# Mutating a minibinder against SarZ

The starting design is a 91-residue minibinder that lays two helices across its target, the HTH-type transcriptional regulator SarZ from Peptostreptococcus. All structures and effects on binding here are computed predictions, not measurements.

Target sequence: MKNQDKNLYYAISRTINMIQRDAEKIFSKYDLTRGQFSIMEVLHKNGESSIGNVQETILMTGGNIPVIVNNLIKKGLLVRKQDEADRRRYLLSLTDAGNNLISKVIPEHDALIKEFFSSVGSNEKNTLINIFNDLSAK

Starting design: QLSPAARKELRDFQEFLIYRGQRVEQLYQRYLAAKEAEAAAEASGDSEEAAELSEEADVLYLDLQERIAEYQEDKEQQAQKFEYILEEEAQ

The predicted pose of the binder on its target:
């Protein structure tokens, strides 16, 4: 097998592109972009967070997080407040409308991921997770 | 001499680019509709309605910018992926 490293790279790329294409159809149904979903998912899981913490948690390669945050605020899905303990920071949280929306989207997204990996055994999943965690821990 | 699997992958990727382009066009049409409604509200003197429609148009415009960026990124990836598949199938 020639160029095994490139073959692996493109296999990973194809796999993530397949998942992302199907996920896009879910996000579009709710009038969300991928970036908007990602920010809302983090805030749903972690609660009130600074923009910096959201940026560190999201491994998004596209989009401008401050711009996406401003759009979500204009949509009434997020609020931004100055941190009383550190006035140089702003804290983000979901509104009631934001929580209601993301609570519908997350289960559909989770179901997509579950179905996509349904043919992969648990041992194989654990092996892949460990490999990718090791690669990304640089 | 592309394999059946390689042909399907390229077709699926091309079909998704068409889907992305359609989403951009749909969002642009919603933006234009909001701008037209804003103008009509201004002409009728309903300044509160006009301000609400202006804000809606701003949101649609920002969403449109995000979707255009996604579409452009996917187009760049298509050329790279097509070139790679041709190289692998030629071996």
């Amino acid at each position: 097998m020639k160029n095994q490293d490139k073959n692996l790279y493109y296999a990973i790329s194809r796999t993530i592109n397949m998942i992302q294409r199907d996920a896009e159809k879910i996000f579009s149904k709710y009038d969300l972009t991928r970036g908007q979903f990602s920010i809302m998912e983090v805030l749903h899981k972690n609660g009130e967070s600074s923009i910096g913490n959201v940026q560190e948690t999201i491994l998004m390669t596209g989009g401008n997080i401050p711009v996406i945050v401003n759009n979500l605020i204009k949509k009434g899905l997020l609020v931004r407040k100055q941190d009383e303990a550190d006035r140089r920071r702003y804290l983000l949280s979901l509104t009631d409308a934001g929580n209601n929306l993301i609570s519908k989207v997350i289960p559909e997204h989770d179901a997509l991921i579950k179905e996509f990996f349904s043919s992969v055994g648990s041992n194989e999943k654990n092996t892949l997770i460990n490999i990718f965690n090791d690669l990304s821990a640089k | 001499q592309l394999s059946p699997a390689a042909r399907k992958e390229l077709r699926d990727f091309q079909e998704f680019l068409i889907y992305r382009g359609q989403r951009v066009e749909q969002l642009y049409q919603r933006y234009l509709a909001a701008k037209e409604a804003e103008a009509a509200a201004e002409a009728s003197g309903d300044s509160e309605e006009a301000a609400e429609l202006s804000e809606e148009a701003d949101v649609l415009y920002l969403d449109l910018q995000e979707r255009i960026a996604e579409y452009q990124e996917d187009k760049e990836q298509q050329a790279q992926k097509f070139e790679y598949i041709l190289e692998e199938e030629a071996q």

On the binder's first helix, Phe16 and Tyr19 cover target Arg21, Glu24 and Lys25. On the second, Asp63 and Glu66 hydrogen-bond around target Gln36, while Tyr84 rests against target Lys6 and Tyr10. Each round starts from, and is compared with, the best design so far.

## Round 1: phenylalanine in place of Tyr19, isoleucine in place of Val59

Tyr19 touches target Lys25, and Val59 touches target Lys74 and Lys75. The mutant complex is predicted to be tighter, and both mutations carry forward. The new residues keep the same partners; their greater hydrophobicity may suit the lysines' hydrocarbon stems.

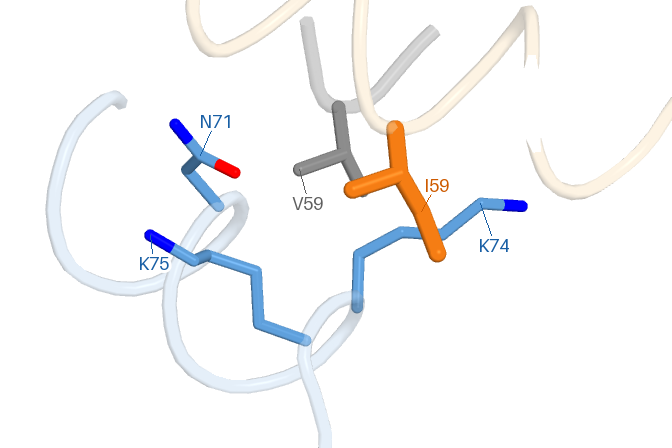
Isoleucine (orange) in place of Val59 (gray), with target Asn71, Lys74 and Lys75 (blue). Only one of the repeated predictions is pictured each time, with dashes for its possible hydrogen bonds; the text follows the consensus of the predictions, so the two can differ.

## Round 2: glutamine in place of Glu9, proline in place of Phe16, glutamate in place of Leu62

Glu9 pairs with target Arg21, Phe16 covers target Arg21, Glu24 and Lys25, and Leu62 grazes target Asn71 and Lys74. These mutations leave a far weaker predicted binder and are dropped. No reliable placement emerges; proline may disrupt the first helix, compounding a lost salt bridge.

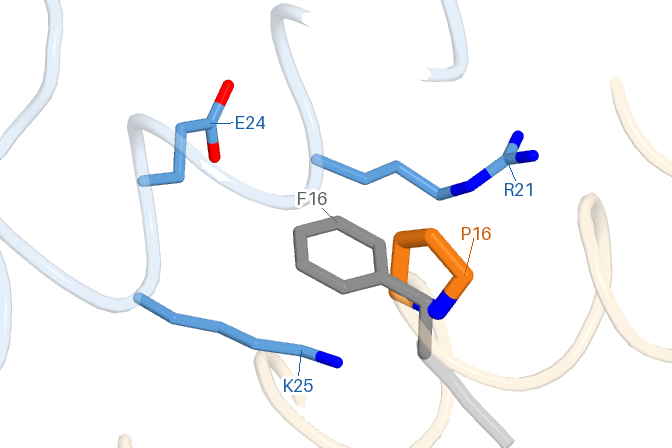
Proline in place of Phe16, overlaid on the earlier pose, with target Arg21, Glu24 and Lys25.

## Round 3: serine in place of Phe19, proline in place of Glu88

Phe19 lies against target Lys25, and Glu88 forms a salt bridge with target Arg14. Introduced together, the mutations are a large predicted setback and are discarded. The binder's position becomes uncertain. Serine offers little packing surface, and proline may fray the second helix.

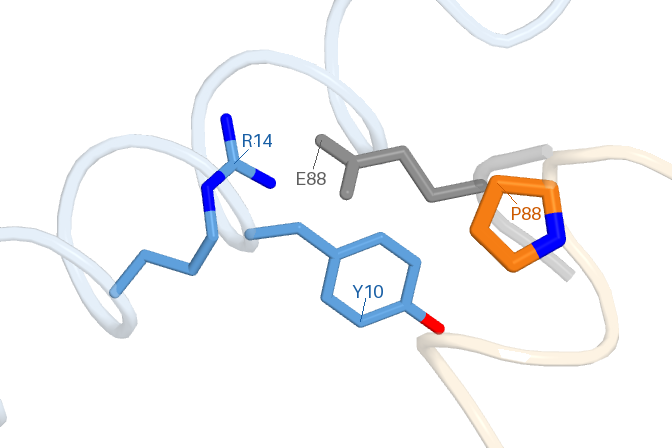
Proline in place of Glu88, overlaid on the earlier pose, with target Tyr10 and Arg14.

## Round 4: lysine in place of Glu9, aspartate in place of Glu66

Glu9 meets target Arg14 and Arg21; Glu66 hydrogen-bonds to target Thr33, Gln36 and Asn71. The prediction is a large impairment, so neither mutation stays. No dependable complex results. Lysine may repel the arginines, and aspartate may be too short for those bonds.

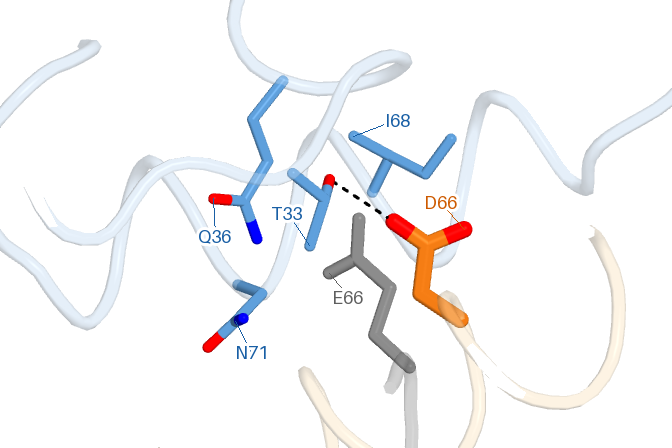
Aspartate in place of Glu66, with target Thr33, Gln36, Ile68 and Asn71.

## Round 5: phenylalanine in place of Glu55, lysine in place of Glu70, arginine in place of Tyr84

Glu55 pairs with target Lys74, Glu70 sits near target Glu24, and Tyr84 contacts target Tyr10 and Arg14. If these mutations are made, the binder is expected to bind far worse, so they are dropped. Its placement is unresolved; added positive charge may conflict with this largely basic surface.

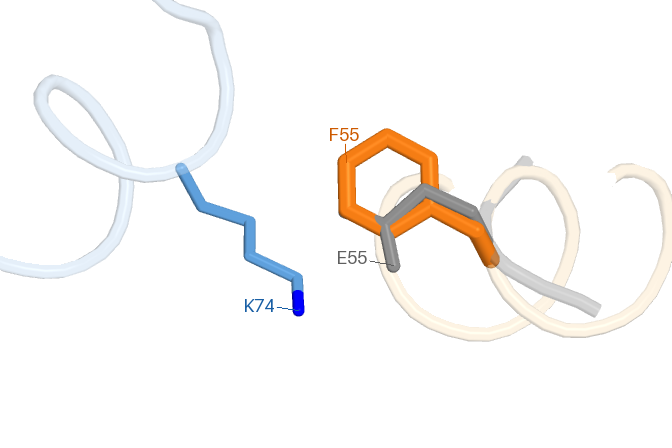
Phenylalanine in place of Glu55, overlaid on the earlier pose, with target Lys74.

## Round 6: leucine in place of Phe16, tyrosine in place of Arg20, phenylalanine in place of Leu62

Phe16 packs around target Glu24, Arg20 pairs with that glutamate, and Leu62 brushes target Asn71. The model expects binding to hold, and nothing is adopted. The binder shifts and Leu16 loses steady contact, but Tyr20 and Phe62 meet target Glu24 and Asn71 respectively, perhaps compensating.

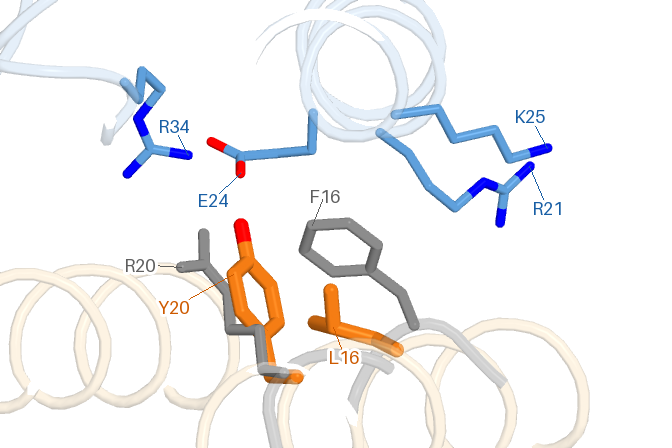
Leucine in place of Phe16 and tyrosine in place of Arg20, with target Arg21, Glu24, Lys25 and Arg34.

## Round 7: leucine in place of Phe16, arginine in place of both Glu55 and Leu62

Phe16 covers target Arg21, Glu24 and Lys25; Glu55 pairs with target Lys74, which Leu62 grazes. The modelled complex is far looser, and the mutations are rejected. With no trustworthy pose to inspect, repulsion between the arginines and target Lys74 is one plausible cause.

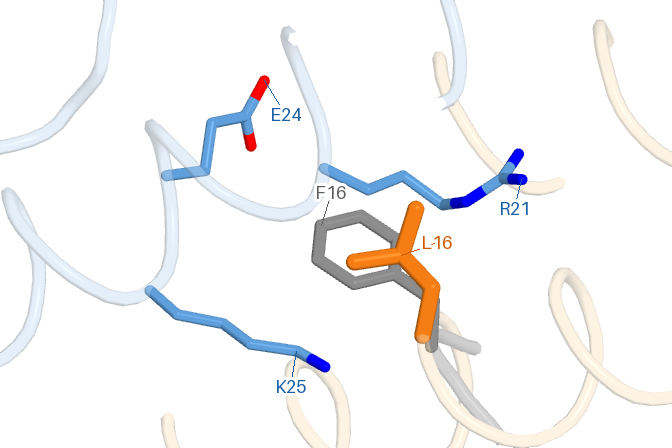
Leucine in place of Phe16, overlaid on the earlier pose, with target Arg21, Glu24 and Lys25.

## Round 8: methionine in place of Arg20, leucine in place of Glu55, glutamine in place of Lys81

Arg20 and Glu55 form salt bridges with target Glu24 and Lys74 respectively; Lys81 just reaches target Asn17. The mutations leave a far stronger predicted binder, and all carry forward. Met20 leans on target Glu24, while Leu55 has no steady partner. Gln81 settles against target Tyr10, Ser13 and Arg14, hydrogen-bonding to target Asn17 and the Arg14 backbone. A neutral amide may fit beside that arginine better than lysine, though its contribution is not isolated.

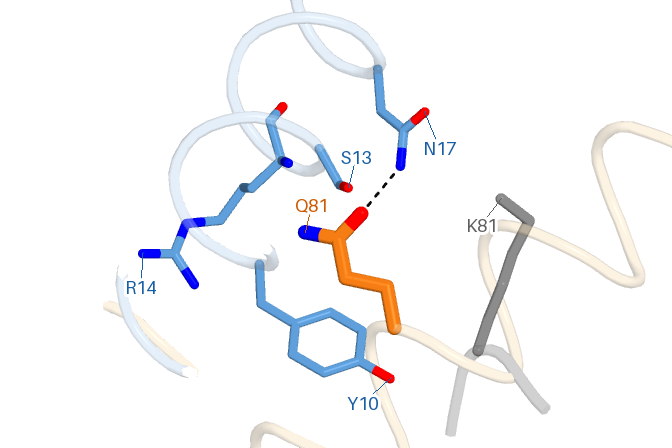
Glutamine in place of Lys81, with target Tyr10, Ser13, Arg14 and Asn17.

## Round 9: glutamate in place of Gln78, methionine in place of Tyr84

Gln78 contacts target Asn17 and Arg21; Tyr84 contacts target Lys6, Asn7 and Tyr10. In this binder the pair is computed to be neutral and is not kept. Glu78 forms a salt bridge with target Arg21, and Met84 meets target Tyr10 and Ser13. Gln81 loses its hydrogen bond to target Asn17, so gains and losses may cancel.

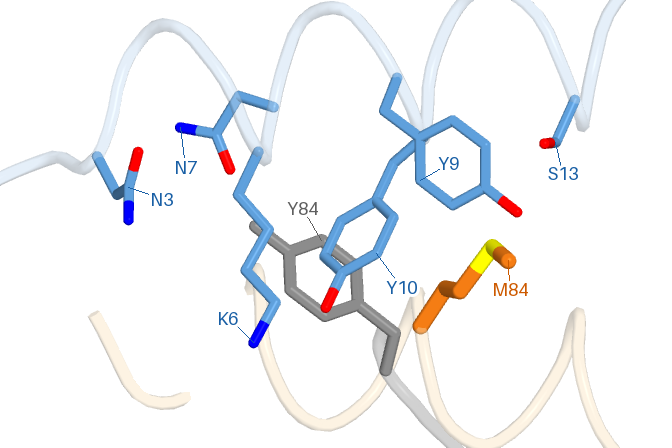
Methionine in place of Tyr84, with target Lys6, Asn7, Tyr10 and Ser13.

## Round 10: glutamate in place of Gln29, lysine in place of Arg67

Gln29 has no steady partner. Arg67 pairs with target Glu24 and hydrogen-bonds to the target's Ser28 and Leu32 backbone. The prediction is a probable improvement, and both mutations carry forward. Lys67 keeps only the salt bridge and Glu29 stays unengaged, so their contacts do not explain the gain. Elsewhere, Leu55 now reaches target Lys74.

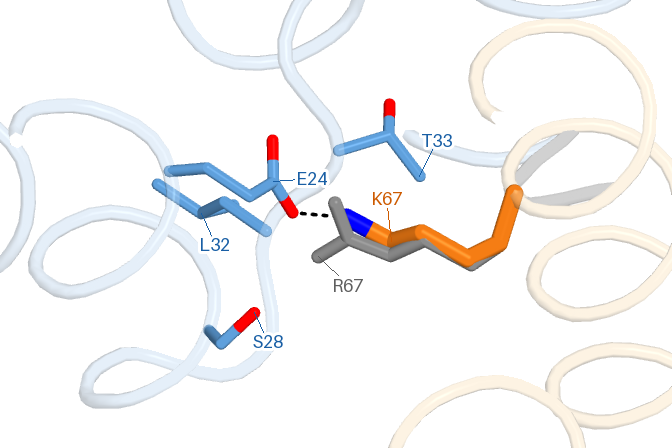
Lysine in place of Arg67, with target Glu24, Ser28, Leu32 and Thr33.

## Round 11: glutamine in place of Glu56, leucine in place of Lys67, phenylalanine in place of Tyr84

Glu56 lacks lasting contact, Lys67 pairs with target Glu24, and Tyr84 hydrogen-bonds to target Asn7. With these mutations the binder is expected to bind about equally well; none is kept. Phe84 retains the packing without the hydrogen bonds, and Leu67 grazes target Thr33. Binder Arg23 takes over the salt bridge, possibly compensating.

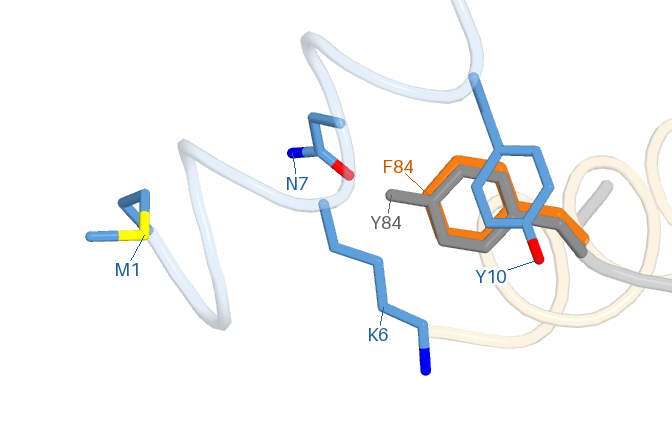
Phenylalanine in place of Tyr84, with target Lys6, Asn7 and Tyr10.

## Round 12: lysine in place of Gln14, phenylalanine in place of Tyr84

Gln14 has no regular partner, while Tyr84 engages target Lys6, Asn7 and Tyr10. The model expects binding to fall, and both mutations are dropped. Phe84 loses target Asn7, and Gln78 loses target Asn17 and Arg21. Lys14 makes no steady contact, leaving its role unclear.

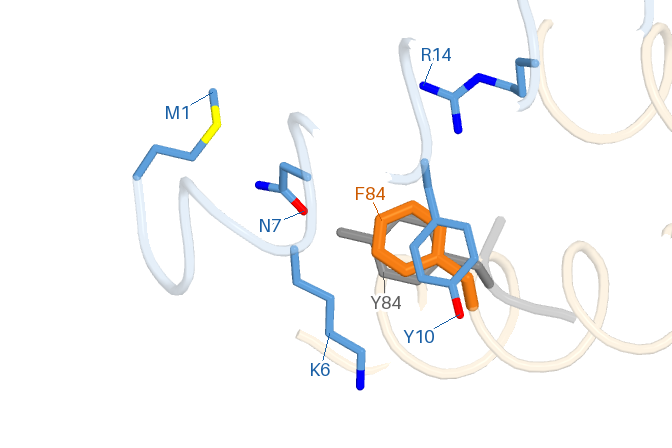
Phenylalanine in place of Tyr84, with target Lys6, Asn7, Tyr10 and Arg14.

## Round 13: leucine in place of Lys67, phenylalanine in place of Tyr84

Lys67 and Tyr84 make polar contacts with target Glu24 and Asn7 respectively. The predicted complex is about as tight as with the best design so far, which stands. Arg23 again picks up target Glu24. The resemblance to round 11 suggests that mutating Glu56 matters little.

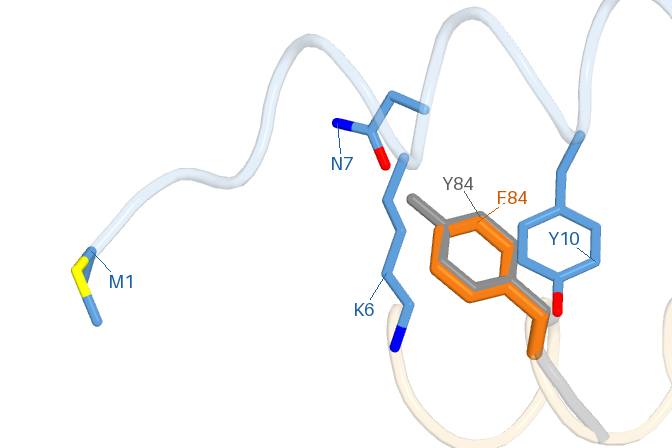
Phenylalanine in place of Tyr84, with target Lys6, Asn7 and Tyr10.

## Round 14: glutamine in place of Asp74, alanine in place of Tyr84

Asp74 pairs with target Arg34; Tyr84 spans target Lys6, Asn7 and Tyr10. The mutations leave a weaker predicted binder and are discarded. Gln74 hydrogen-bonds to target Gln20, and Ala84 touches only target Tyr10. The lost salt bridge, the missing ring or both may be responsible.

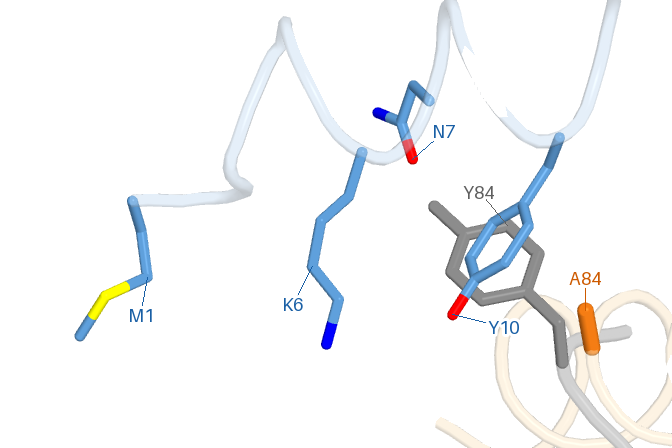
Alanine in place of Tyr84, with target Lys6, Asn7 and Tyr10.

## Round 15: isoleucine in place of Phe13, phenylalanine in place of Tyr84

Phe13 skims target Arg21, and Tyr84 bonds to target Asn7. Together the mutations are a neutral change in predicted binding and are not adopted. Ile13 remains peripheral and Phe84 keeps only target Tyr10, suggesting that the tyrosine hydroxyl is dispensable here.

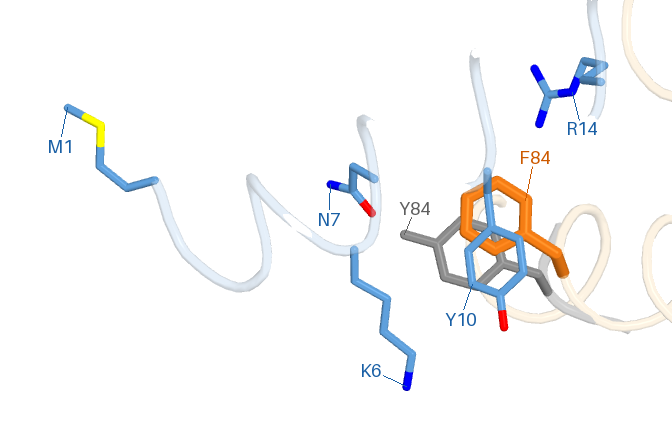
Phenylalanine in place of Tyr84, with target Lys6, Asn7, Tyr10 and Arg14.

## Round 16: asparagine in place of Gln77, phenylalanine in place of Tyr84

Gln77 and Tyr84 hydrogen-bond to target Asn17 and Asn7 respectively. The computed outcome is a probable impairment, so neither mutation stays. Phe84 still touches target Asn7 and Tyr10, but Asn77 loses contact. Since Phe84 is tolerated in several other combinations, asparagine's shorter reach is a plausible cause.

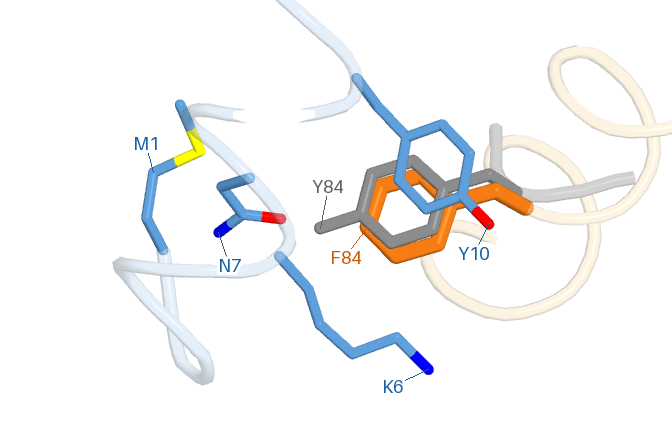
Phenylalanine in place of Tyr84, with target Lys6, Asn7 and Tyr10.

## Round 17: isoleucine in place of Phe13, glutamate in place of Ala43, valine in place of Phe82

Phe13 brushes target Arg21; Ala43 and Phe82 have no steady partners. If mutated this way, the binder is expected to bind about as well, and nothing carries forward. The replacements are equally peripheral, which probably explains the tolerance.

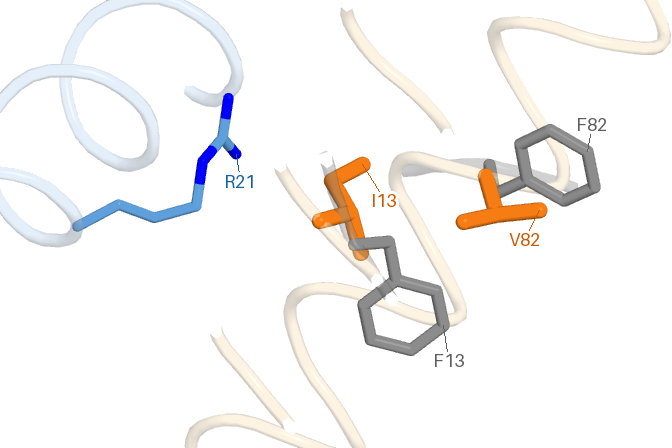
Isoleucine in place of Phe13 and valine in place of Phe82, with target Arg21.

## Round 18: leucine in place of Glu66, histidine in place of Glu88

Glu66 hydrogen-bonds to target Thr33, Gln36 and Asn71, while Glu88 grazes target Asn7. The model expects binding to fall sharply, and both mutations are rejected. His88 meets target Lys2. Leu66 preserves packing against target Thr33 and Ile68 but cannot supply the hydrogen bonds, a likely cost.

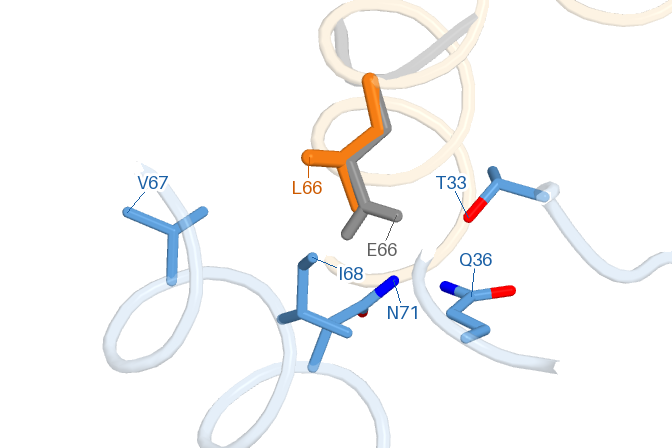
Leucine in place of Glu66, with target Thr33, Gln36, Ile68 and Asn71.

## Round 19: phenylalanine in place of Glu66, lysine in place of Glu73

Glu66 holds the same hydrogen bonds, and Glu73 lightly contacts target Arg34, Thr61 and Gly62. The mutant complex is predicted to be far looser and is discarded. Lys73 disengages, while Phe66 presses against target Thr33, Val67, Ile68 and Asn71. Extra packing seems unable to replace the polar network, though the charge reversal may also contribute.

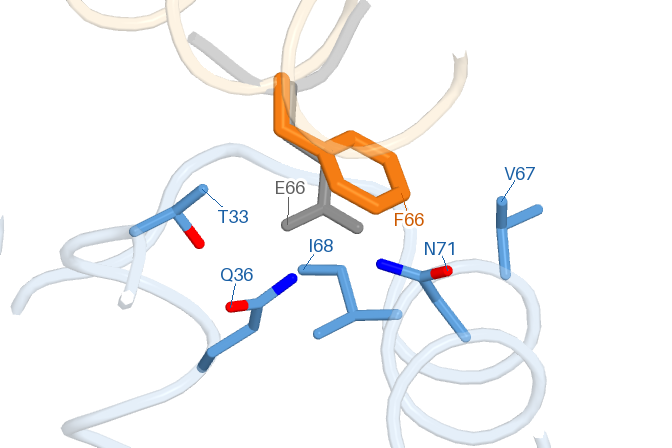
Phenylalanine in place of Glu66, with target Thr33, Gln36, Val67, Ile68 and Asn71.

## The final design

The overall best comes from round 10 and is predicted to bind far better than the start, with a confidently modelled interface. Its new residues are Phe19, Met20, Glu29, Leu55, Ile59, Lys67 and Gln81.

Final design: QLSPAARKELRDFQEFLIFMGQRVEQLYERYLAAKEAEAAAEASGDSEEAAELSLEADILYLDLQEKIAEYQEDKEQQAQQFEYILEEEAQ

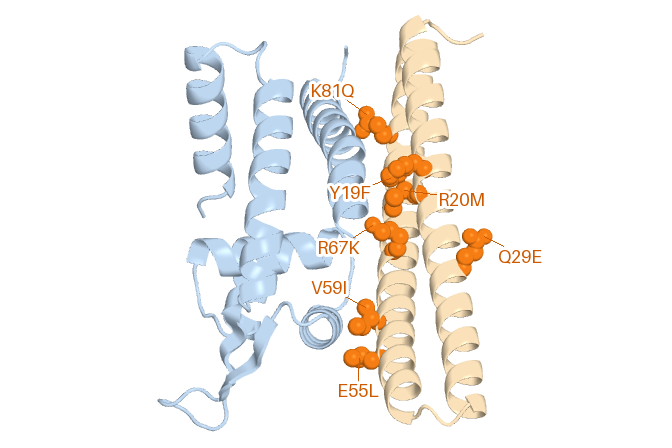
The final complex, with SarZ pale blue, the binder pale orange and mutated side chains as orange spheres.

## What SarZ wants from a binder

Because mutations come in groups, individual preferences are inferences. The predictions favor hydrophobic side chains at binder positions 16, 19 and 20, over target Arg21, Glu24 and Lys25, and at 55, 59 and 62, around target Lys74.

They also favor polar groups with enough reach: glutamate at 66 for target Thr33, Gln36 and Asn71, aspartate at 74 for target Arg34, and glutamines at 77 and 81 along the target helix bearing Tyr10 and Asn17. Lysine suits position 67, opposite target Glu24, although it is replaceable. Position 84 suits a large uncharged side chain against target Tyr10.

The predictions argue against prolines in the helices, shortened or hydrophobic replacements for Glu66, and new positive charges facing the target's arginines and lysines.